Designing an antibody Fv against BamE

The target is beta-barrel assembly machine subunit BamE from an unclassified Janthinobacterium: MQIKLVPTLIIATLLAGCSGAPSESEVRDALSREMTLQTPSFLQVDIPGVVAKIKVLGCSKADTSGYLCDIQGVEGQVSGMRFIKTDKGWSVARK

The starting Fv, numbered sequentially along each chain, is: VH: QVQLVQSGGGVVQPRRSLRLSCAASGFTFSLLGMHWVRQAPGKGLEWVAVINFSGKDKYYADSVKGRFTVSRDNSKNTLYLQMNSLRAEDTSVYYCARLFLIFFPGSILEPLLDTWGQGTLVTVSS VL: QPVLTQPPSASGSPGQRVTISCSGSSSNDDSLYVNWYQQLPGTAPKLLIYSNDERPSGVPDRFSGSKSGTSASLAISGLQSEDEAVYYCAAFGDPDNPRGVFGGGTKLTVL

Co-folded model of the target and the binder:
Amino acid sequence: MQIKLVPTLIIATLLAGCSGAPSESEVRDALSREMTLQTPSFLQVDIPGVVAKIKVLGCSKADTSGYLCDIQGVEGQVSGMRFIKTDKGWSVARK
Amino acid sequence: QVQLVQSGGGVVQPRRSLRLSCAASGFTFSLLGMHWVRQAPGKGLEWVAVINFSGKDKYYADSVKGRFTVSRDNSKNTLYLQMNSLRAEDTSVYYCARLFLIFFPGSILEPLLDTWGQGTLVTVSS
Amino acid sequence: QPVLTQPPSASGSPGQRVTISCSGSSSNDDSLYVNWYQQLPGTAPKLLIYSNDERPSGVPDRFSGSKSGTSASLAISGLQSEDEAVYYCAAFGDPDNPRGVFGGGTKLTVL
């Protein structure tokens, strides 16, 4: 007996994987905004230069809300960061 | 393999000048601010100066304001401290240190000094 | 004028827990992150704790930090002879003044 339930699960998986996660440019914009919100004393860093060098290694739907993305920083360290969609675009959230 | 290698120290007479150098390697120097911190013999750490990534913004401890100038040459990955009108109380080991950029698990940016040079002794003696 | 106050000395026996305090000035409160540095004799300071309670890679978990209000604390459990050093608290990132502030240092003796 063959039941055709697999096509339904595949379709749901494909839809969830294609349209929900922030793009790399949206991640960069969210990080740039968060860094810019830091005080002037934290702006000893070249924010455009740092943001241009980060890499987004992948995102997955978070258990709480938004997406958990693996971010590779300018010195190669990989960290998980959570991103949530707001009315002003994507924002960094607490992990 | 982040490194800060210092040079330029020595023994000088009061009211003379000296320039310290701090050569950076193993990271993108032009992205990060740099600090100078000193330590008099047998004493604690004293913050001296900070310069931002571009070299445009500079801040000094009151004890050195008007006498010391921090600068950087991003094409040479080198930080400098020009010390003029030296006094006996400027006798210290001088450290350069870089601003650390933190992505996780703390804040995205935190101004802390994660990597320090080996220190350069400056002795001001009459 | 921002001031971070530490006891000038502390001591403990091997295997014990030692706590080193760091109290902030009235002009700074719980908005600033506190960092801790270890300085072994004849060496440059080394970052030990950042963001009040975070450890860099390579720092053993027997070192821990905490902060409550303007008061911060470094704890060393399972004390070892190589922990004999001077420990400094520091705060950076005042929004209006990007200068750094160091405590006076605490000389830890291992008995």

All structures and binding effects here come from computation, not measurement.

Q: What do heavy-chain F27T, N52L and F53I do to affinity?

A: They are predicted to lower it sharply. In the parent, the best design so far, heavy-chain Phe53 lies against target Gln44, Val45 and Asp46 and shares a backbone hydrogen bond with Gln44, which heavy-chain Asn52 also touches. The variant cannot be placed reliably, perhaps because its branched side chains fit this stretch poorly. The starting design remains the parent.

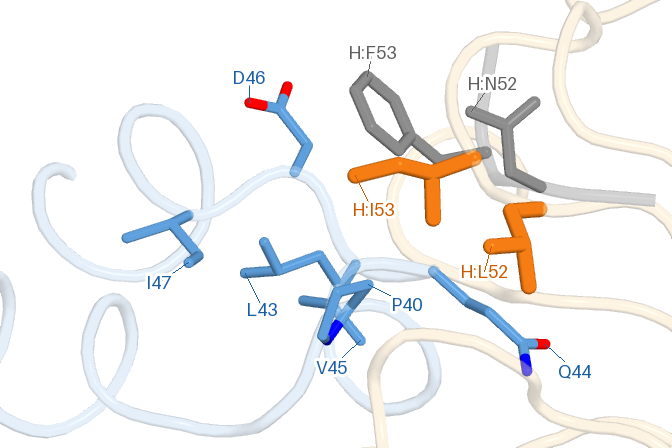
Heavy-chain F53I and N52L on the parent's pose near target Gln44 to Asp46, with old side chains gray, new ones orange and target residues blue. Dashes in these pictures mark polar contacts in a single prediction; only those that persist from model to model count as bonds in the text.

Q: After heavy-chain F53L and F104W and light-chain P98I, how well does the Fv bind?

A: Probably far less well, and the model finds no dependable pose. Heavy-chain Phe104 and light-chain Pro98 only graze the target in the parent, so suspicion falls on losing the Phe53 ring, though this step does not isolate it.

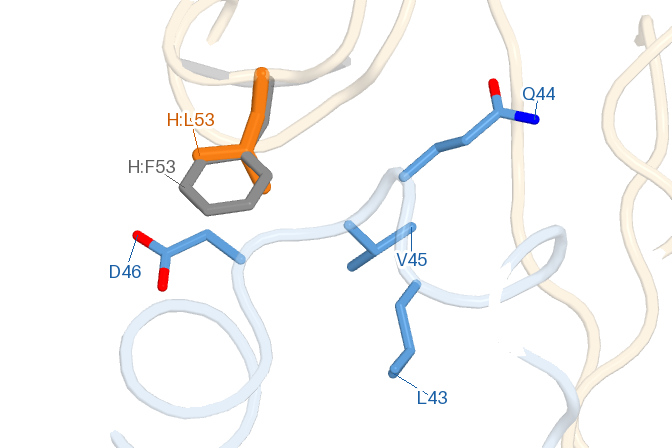
Heavy-chain F53L on the parent's pose, beside target Leu43 to Asp46.

Q: Which binds more tightly, the parent or a variant with heavy-chain L32V, F53G and F104L and light-chain P98R?

A: The parent, by a wide predicted margin. The variant's placement is uncertain. Of the replaced residues, only Phe53 makes substantial contact, and glycine removes its side chain and may loosen the backbone that bonds to target Gln44.

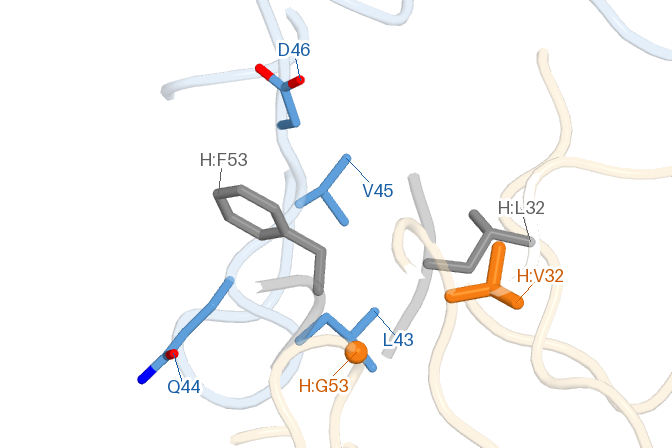
Heavy-chain F53G and L32V beside target Leu43 to Asp46.

Q: What happens to affinity with heavy-chain L99D, F104T and I108M and light-chain P95N?

A: Predicted affinity falls, and the pose shifts. Heavy-chain Asp99 loses leucine's contact with target Gln44. Heavy-chain Met108 keeps target Glu34 but trades Met81 and Val92 for Met35, which may be a poor exchange of hydrophobic packing.

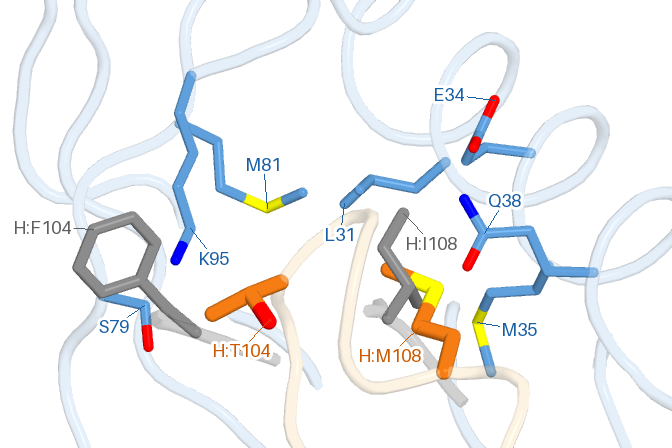
Heavy-chain I108M and F104T near target Glu34, Met35, Ser79 and Met81.

Q: How well does the Fv bind after heavy-chain F53T and F103R and light-chain D94S?

A: Much less well, the model predicts, with no trustworthy pose. In the parent, heavy-chain Phe103 rests on target Val50, Ile54 and Gly73. That nonpolar patch seems ill suited to charged arginine, and the Phe53 ring is missing too.

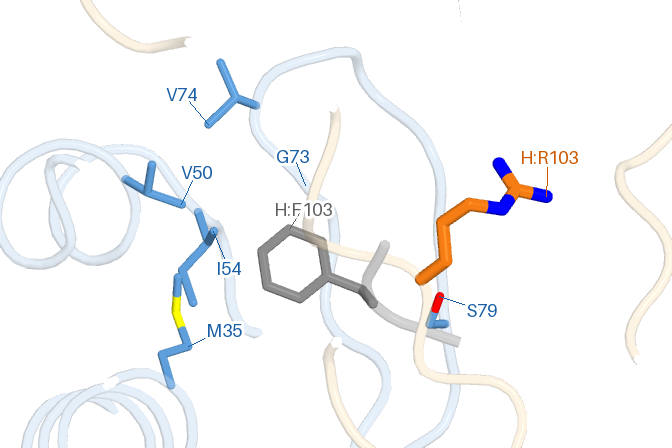
Heavy-chain F103R near target Val50, Ile54 and Gly73.

Q: Compare heavy-chain G33A, F103H and P111Q with the parent: which holds BamE more tightly?

A: The parent is expected to. Heavy-chain Ala33 keeps the backbone bond to target Gln44, but the more polar His103 leaves the nonpolar patch. Heavy-chain Gln111 loses proline's packing against target Phe42, and heavy-chain Leu101 slips off target Val50. Lost hydrophobic contact is a plausible cause.

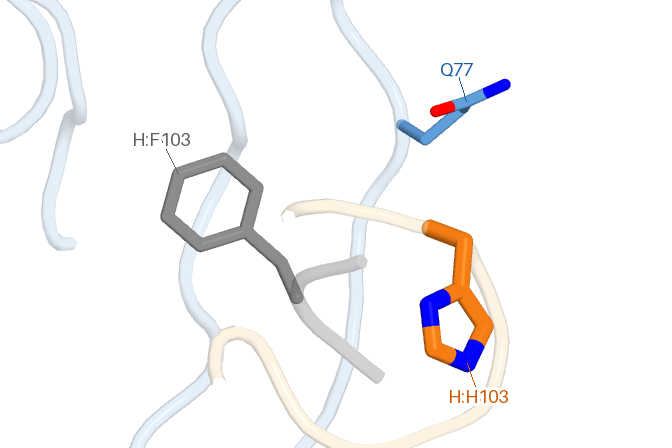
Heavy-chain F103H near target Gln77, with the parent laid onto the variant's pose.

Q: How do heavy-chain G33F, N52G, F53M and L101G affect affinity?

A: They lower it in the model, and the Fv sits differently. Positions 33 and 53 lose their backbone bonds to target Gln44, with Met53 merely brushing target Arg94. Gly101 has no side chain to cover target Val45 and Val50.

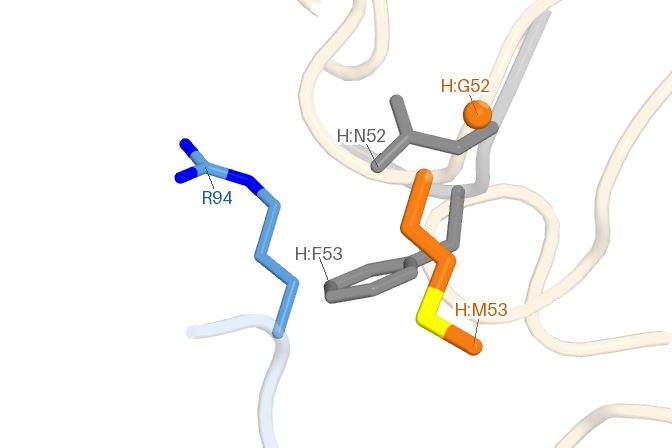
Heavy-chain F53M and N52G near target Arg94, with the parent laid onto the variant's pose.

Q: After heavy-chain G33P, S107G and P111H, how well does the Fv bind?

A: Better than before, by prediction. Proline has no backbone NH to donate, and Pro33 gives up the bond to target Gln44, instead nestling against Leu43, Gln44 and Val45. In a shifted pose, heavy-chain Gly107 gains a backbone hydrogen bond to target Gln38, and heavy-chain Asn52 bonds to the backbone of target Ser41 and Phe42. His111 leaves target Phe42 while heavy-chain Val50 meets it. The gains apparently outweigh the losses, and all three replacements enter the new parent.

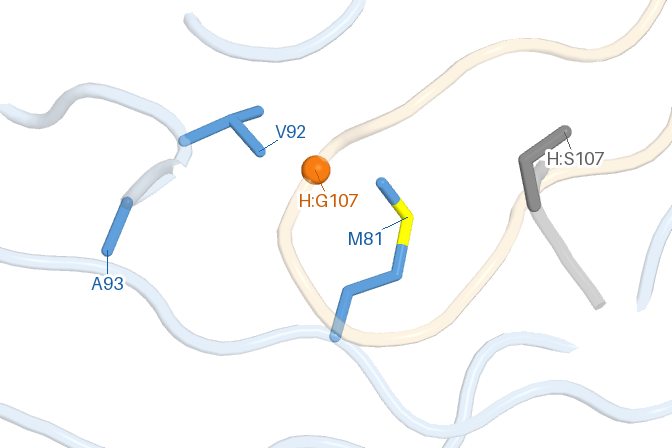
Heavy-chain S107G near target Met81, Val92 and Ala93, with the parent laid onto the variant's pose.

Q: Which binds more tightly, this parent or its variant with heavy-chain L31Y and F104S?

A: The variant, according to the model. Tyr31 keeps the backbone bond to target Asp46 and packing on Asp46 and Gly49, while exchanging target Lys53 for Val50, a plausible partner for its ring. Ser104 only skims the target, as phenylalanine does, but heavy-chain Pro105 now meets target Gly80. Both replacements are carried forward.

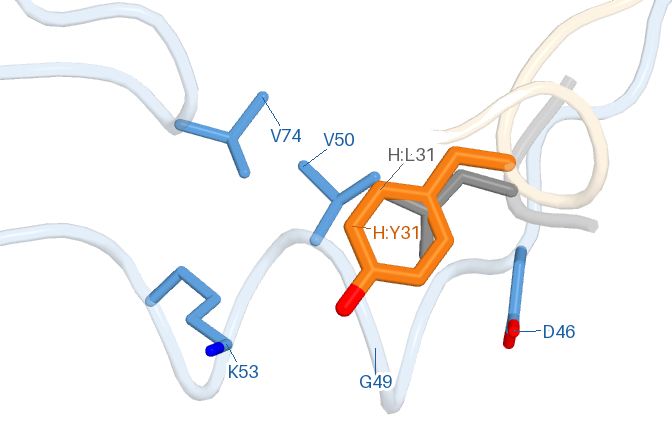
Heavy-chain L31Y among target Asp46, Gly49, Val50, Lys53 and Val74.

Q: What do heavy-chain F53V, L101P and I108L do to affinity?

A: They cut predicted affinity steeply, leaving no reliable pose. Valine offers less surface than Phe53 to target Gln44 through Asp46, and proline may distort the loop where Leu101 touches target Met35 and Val45.

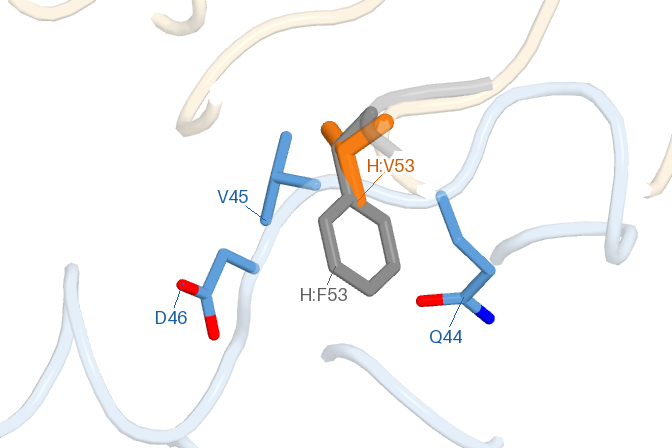
Heavy-chain F53V on the parent's pose, beside target Gln44 to Asp46.

Q: With heavy-chain F53V and F100L and light-chain S57P, how well does the Fv bind?

A: Far less well, the prediction says. The backbone bond from position 53 moves from target Gln44 to Leu43, suggesting a slip along the target loop. Heavy-chain Tyr31 loses its bond to target Asp46 and its packing on Gly49 and Val50. Heavy-chain Leu100 keeps target Glu75 but not Gln77.

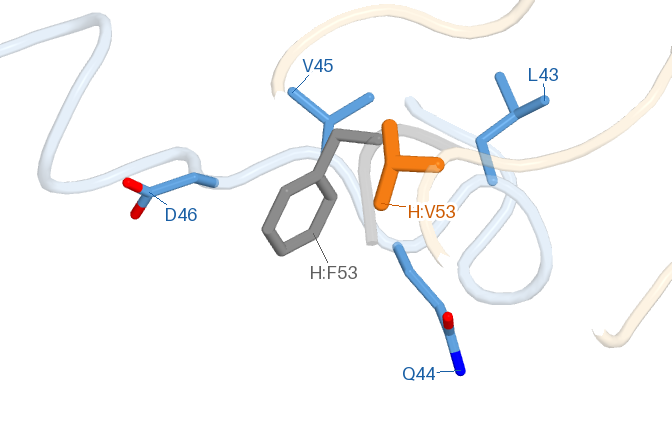
Heavy-chain F53V beside target Leu43 to Asp46.

Q: Set heavy-chain P33V, F103L and H111F against the parent: which binds more tightly?

A: Neither; they look equivalent in the model. Leu103 loses target Met35 but keeps Leu31, Ile71 and Met81, so leucine seems a passable hydrophobic substitute here. Phe111 settles against target Thr39, while Val33 loses target Val45 and heavy-chain Asn52 loses its backbone bond to target Phe42. The parent stays.

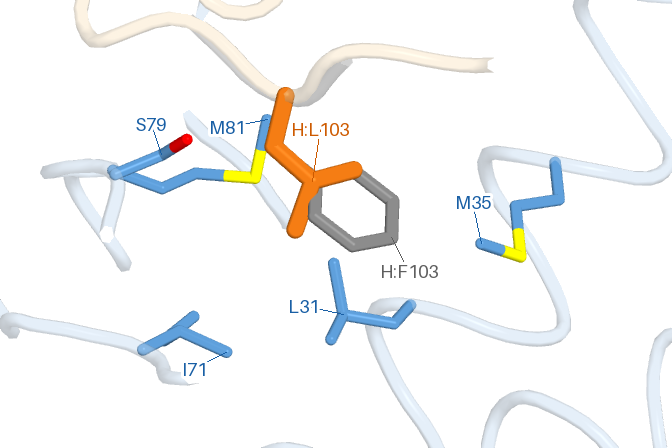
Heavy-chain F103L among target Leu31, Met35, Ile71 and Met81.

Q: What becomes of affinity with heavy-chain F103Q and G106H and light-chain E54D?

A: It is predicted to drop. Polar Gln103 retains only target Met81 from that hydrophobic cluster. His106 touches target Arg94 but loses glycine's backbone bond to target Lys95, and the loop's bonds to target Gln38 vanish. Either heavy-chain replacement could be responsible; the light-chain position makes no lasting contact.

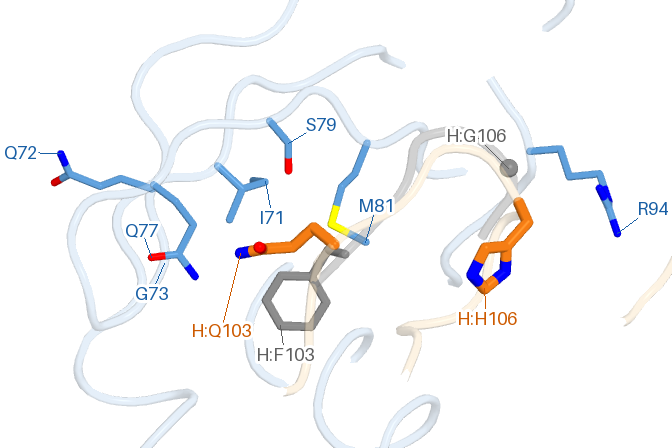
Heavy-chain F103Q and G106H near target Ile71, Met81 and Arg94.

Q: After heavy-chain P33G, N52F and L101F, how well does the Fv bind?

A: Probably far less well, with no credible pose computed. Glycine removes proline's packing against target Leu43 through Val45, and phenylalanine cannot reproduce the side-chain hydrogen bond from Asn52 to target Ser41. Both losses may matter.

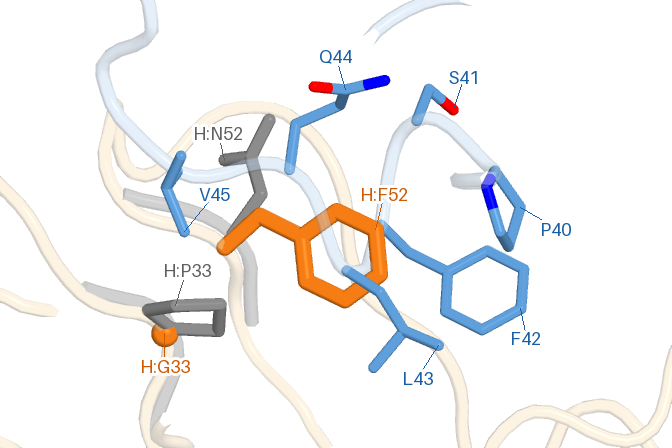
Heavy-chain N52F and P33G on the parent's pose, along target Pro40 to Val45.

Q: Which binds more tightly, the parent or a variant with heavy-chain F53Y, L99N, L101F and I108D?

A: The variant is predicted to. Tyr53 preserves the ring and its contacts, while the larger Phe101 adds target Val50 to Met35 and Val45. Positions 99 and 108 stay peripheral. Heavy-chain Phe100 reaches target Val74 and heavy-chain Pro105 bonds to the backbone of target Lys95, although heavy-chain Phe103 loses its bond to target Ser79. Fuller packing may explain the gain, and all four replacements join the parent.

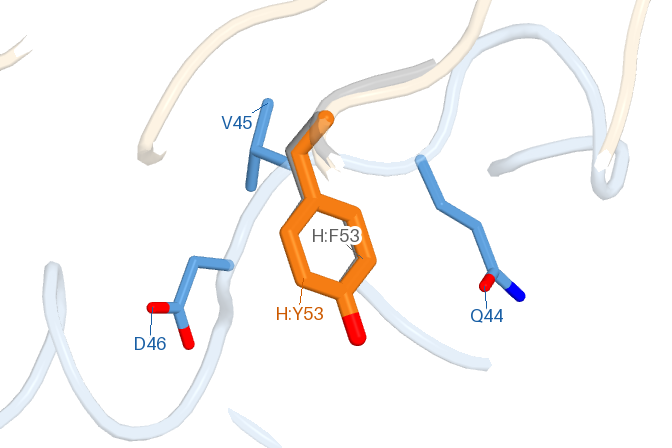
Heavy-chain F53Y beside target Gln44 to Asp46.

Q: What do heavy-chain I51Q, N99P, F103L and D108N do to affinity?

A: They greatly reduce it in the model. Leu103 keeps target Met81 but loses Leu31, Glu34 and Met35, and the bond from heavy-chain Pro105 to target Lys95 disappears. Since an earlier step tolerates F103L, the cause may lie partly elsewhere, perhaps in Pro99 reshaping the loop.

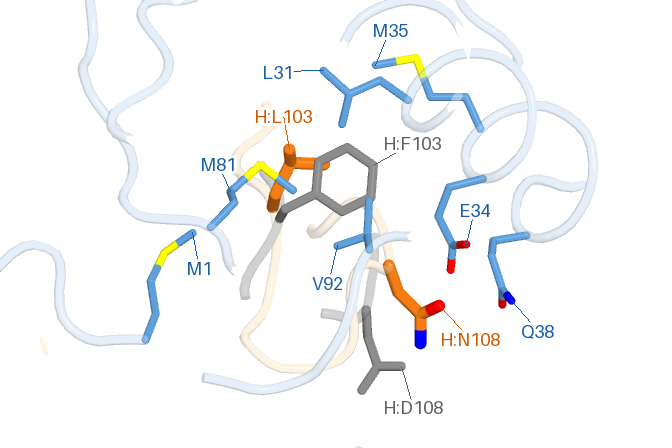
Heavy-chain F103L and D108N near target Leu31, Met35, Gln38 and Met81.

Q: How well does the Fv bind after heavy-chain F27Y, P33E, K58L and Y59N?

A: It is expected to bind far less well, and its pose is unresolved. Glutamate brings a charge where Pro33 meets nonpolar target Leu43 and Val45, and Y59N removes a ring that rests on target Phe42. Either could be costly.

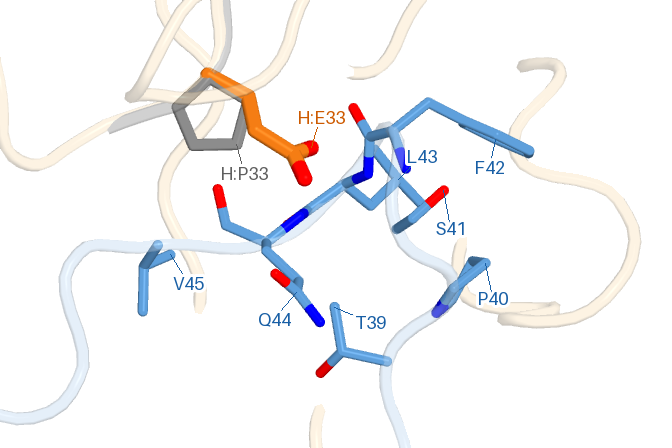
Heavy-chain P33E on the parent's pose, along target Thr39 to Val45.

The best design carries heavy-chain L31Y, G33P, F53Y, L99N, L101F, F104S, S107G, I108D and P111H. It has a confidently modelled interface and is predicted to bind far better than the start: VH: QVQLVQSGGGVVQPRRSLRLSCAASGFTFSYLPMHWVRQAPGKGLEWVAVINYSGKDKYYADSVKGRFTVSRDNSKNTLYLQMNSLRAEDTSVYYCARNFFIFSPGGDLEHLLDTWGQGTLVTVSS VL: QPVLTQPPSASGSPGQRVTISCSGSSSNDDSLYVNWYQQLPGTAPKLLIYSNDERPSGVPDRFSGSKSGTSASLAISGLQSEDEAVYYCAAFGDPDNPRGVFGGGTKLTVL

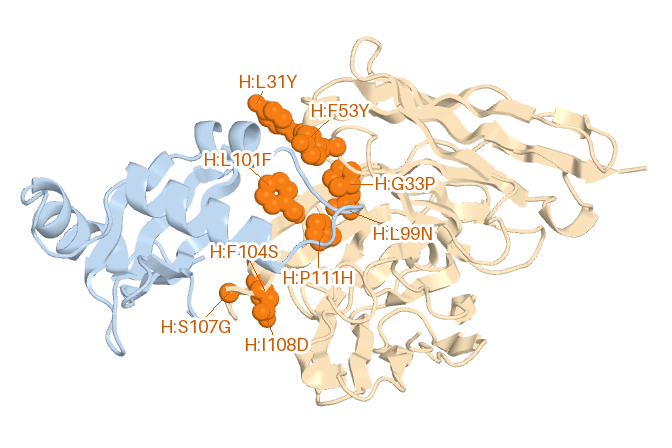
The final complex, with BamE pale blue, the Fv pale orange and side chains that differ from the start as orange spheres.

The predictions favor a heavy chain that follows the target loop from Ser41 to Asp46, with backbone hydrogen bonds from heavy-chain Tyr31, Asn52 and Tyr53. They favor an aromatic ring at heavy-chain 53 and a compact nonpolar residue at 33, with heavy-chain Val50 and Tyr59 and light-chain Pro98 gathered around target Phe42.

They also favor large hydrophobic side chains at heavy-chain 101, facing target Met35, Val45 and Val50, and at 103, facing target Leu31, Met35 and Met81. Heavy-chain Arg98 supplies a salt bridge to target Glu75, heavy-chain Phe100 packs alongside, and heavy-chain Leu109 holds target Met35 and Gln38. Heavy-chain 99, 104 and 108 can be polar in this pose.

The predictions argue against nonaromatic residues at heavy-chain 53, polar ones at 103, bulk or charge at 33, and glycine or proline at 101. Each warning is an inference, because every replacement is tested alongside others.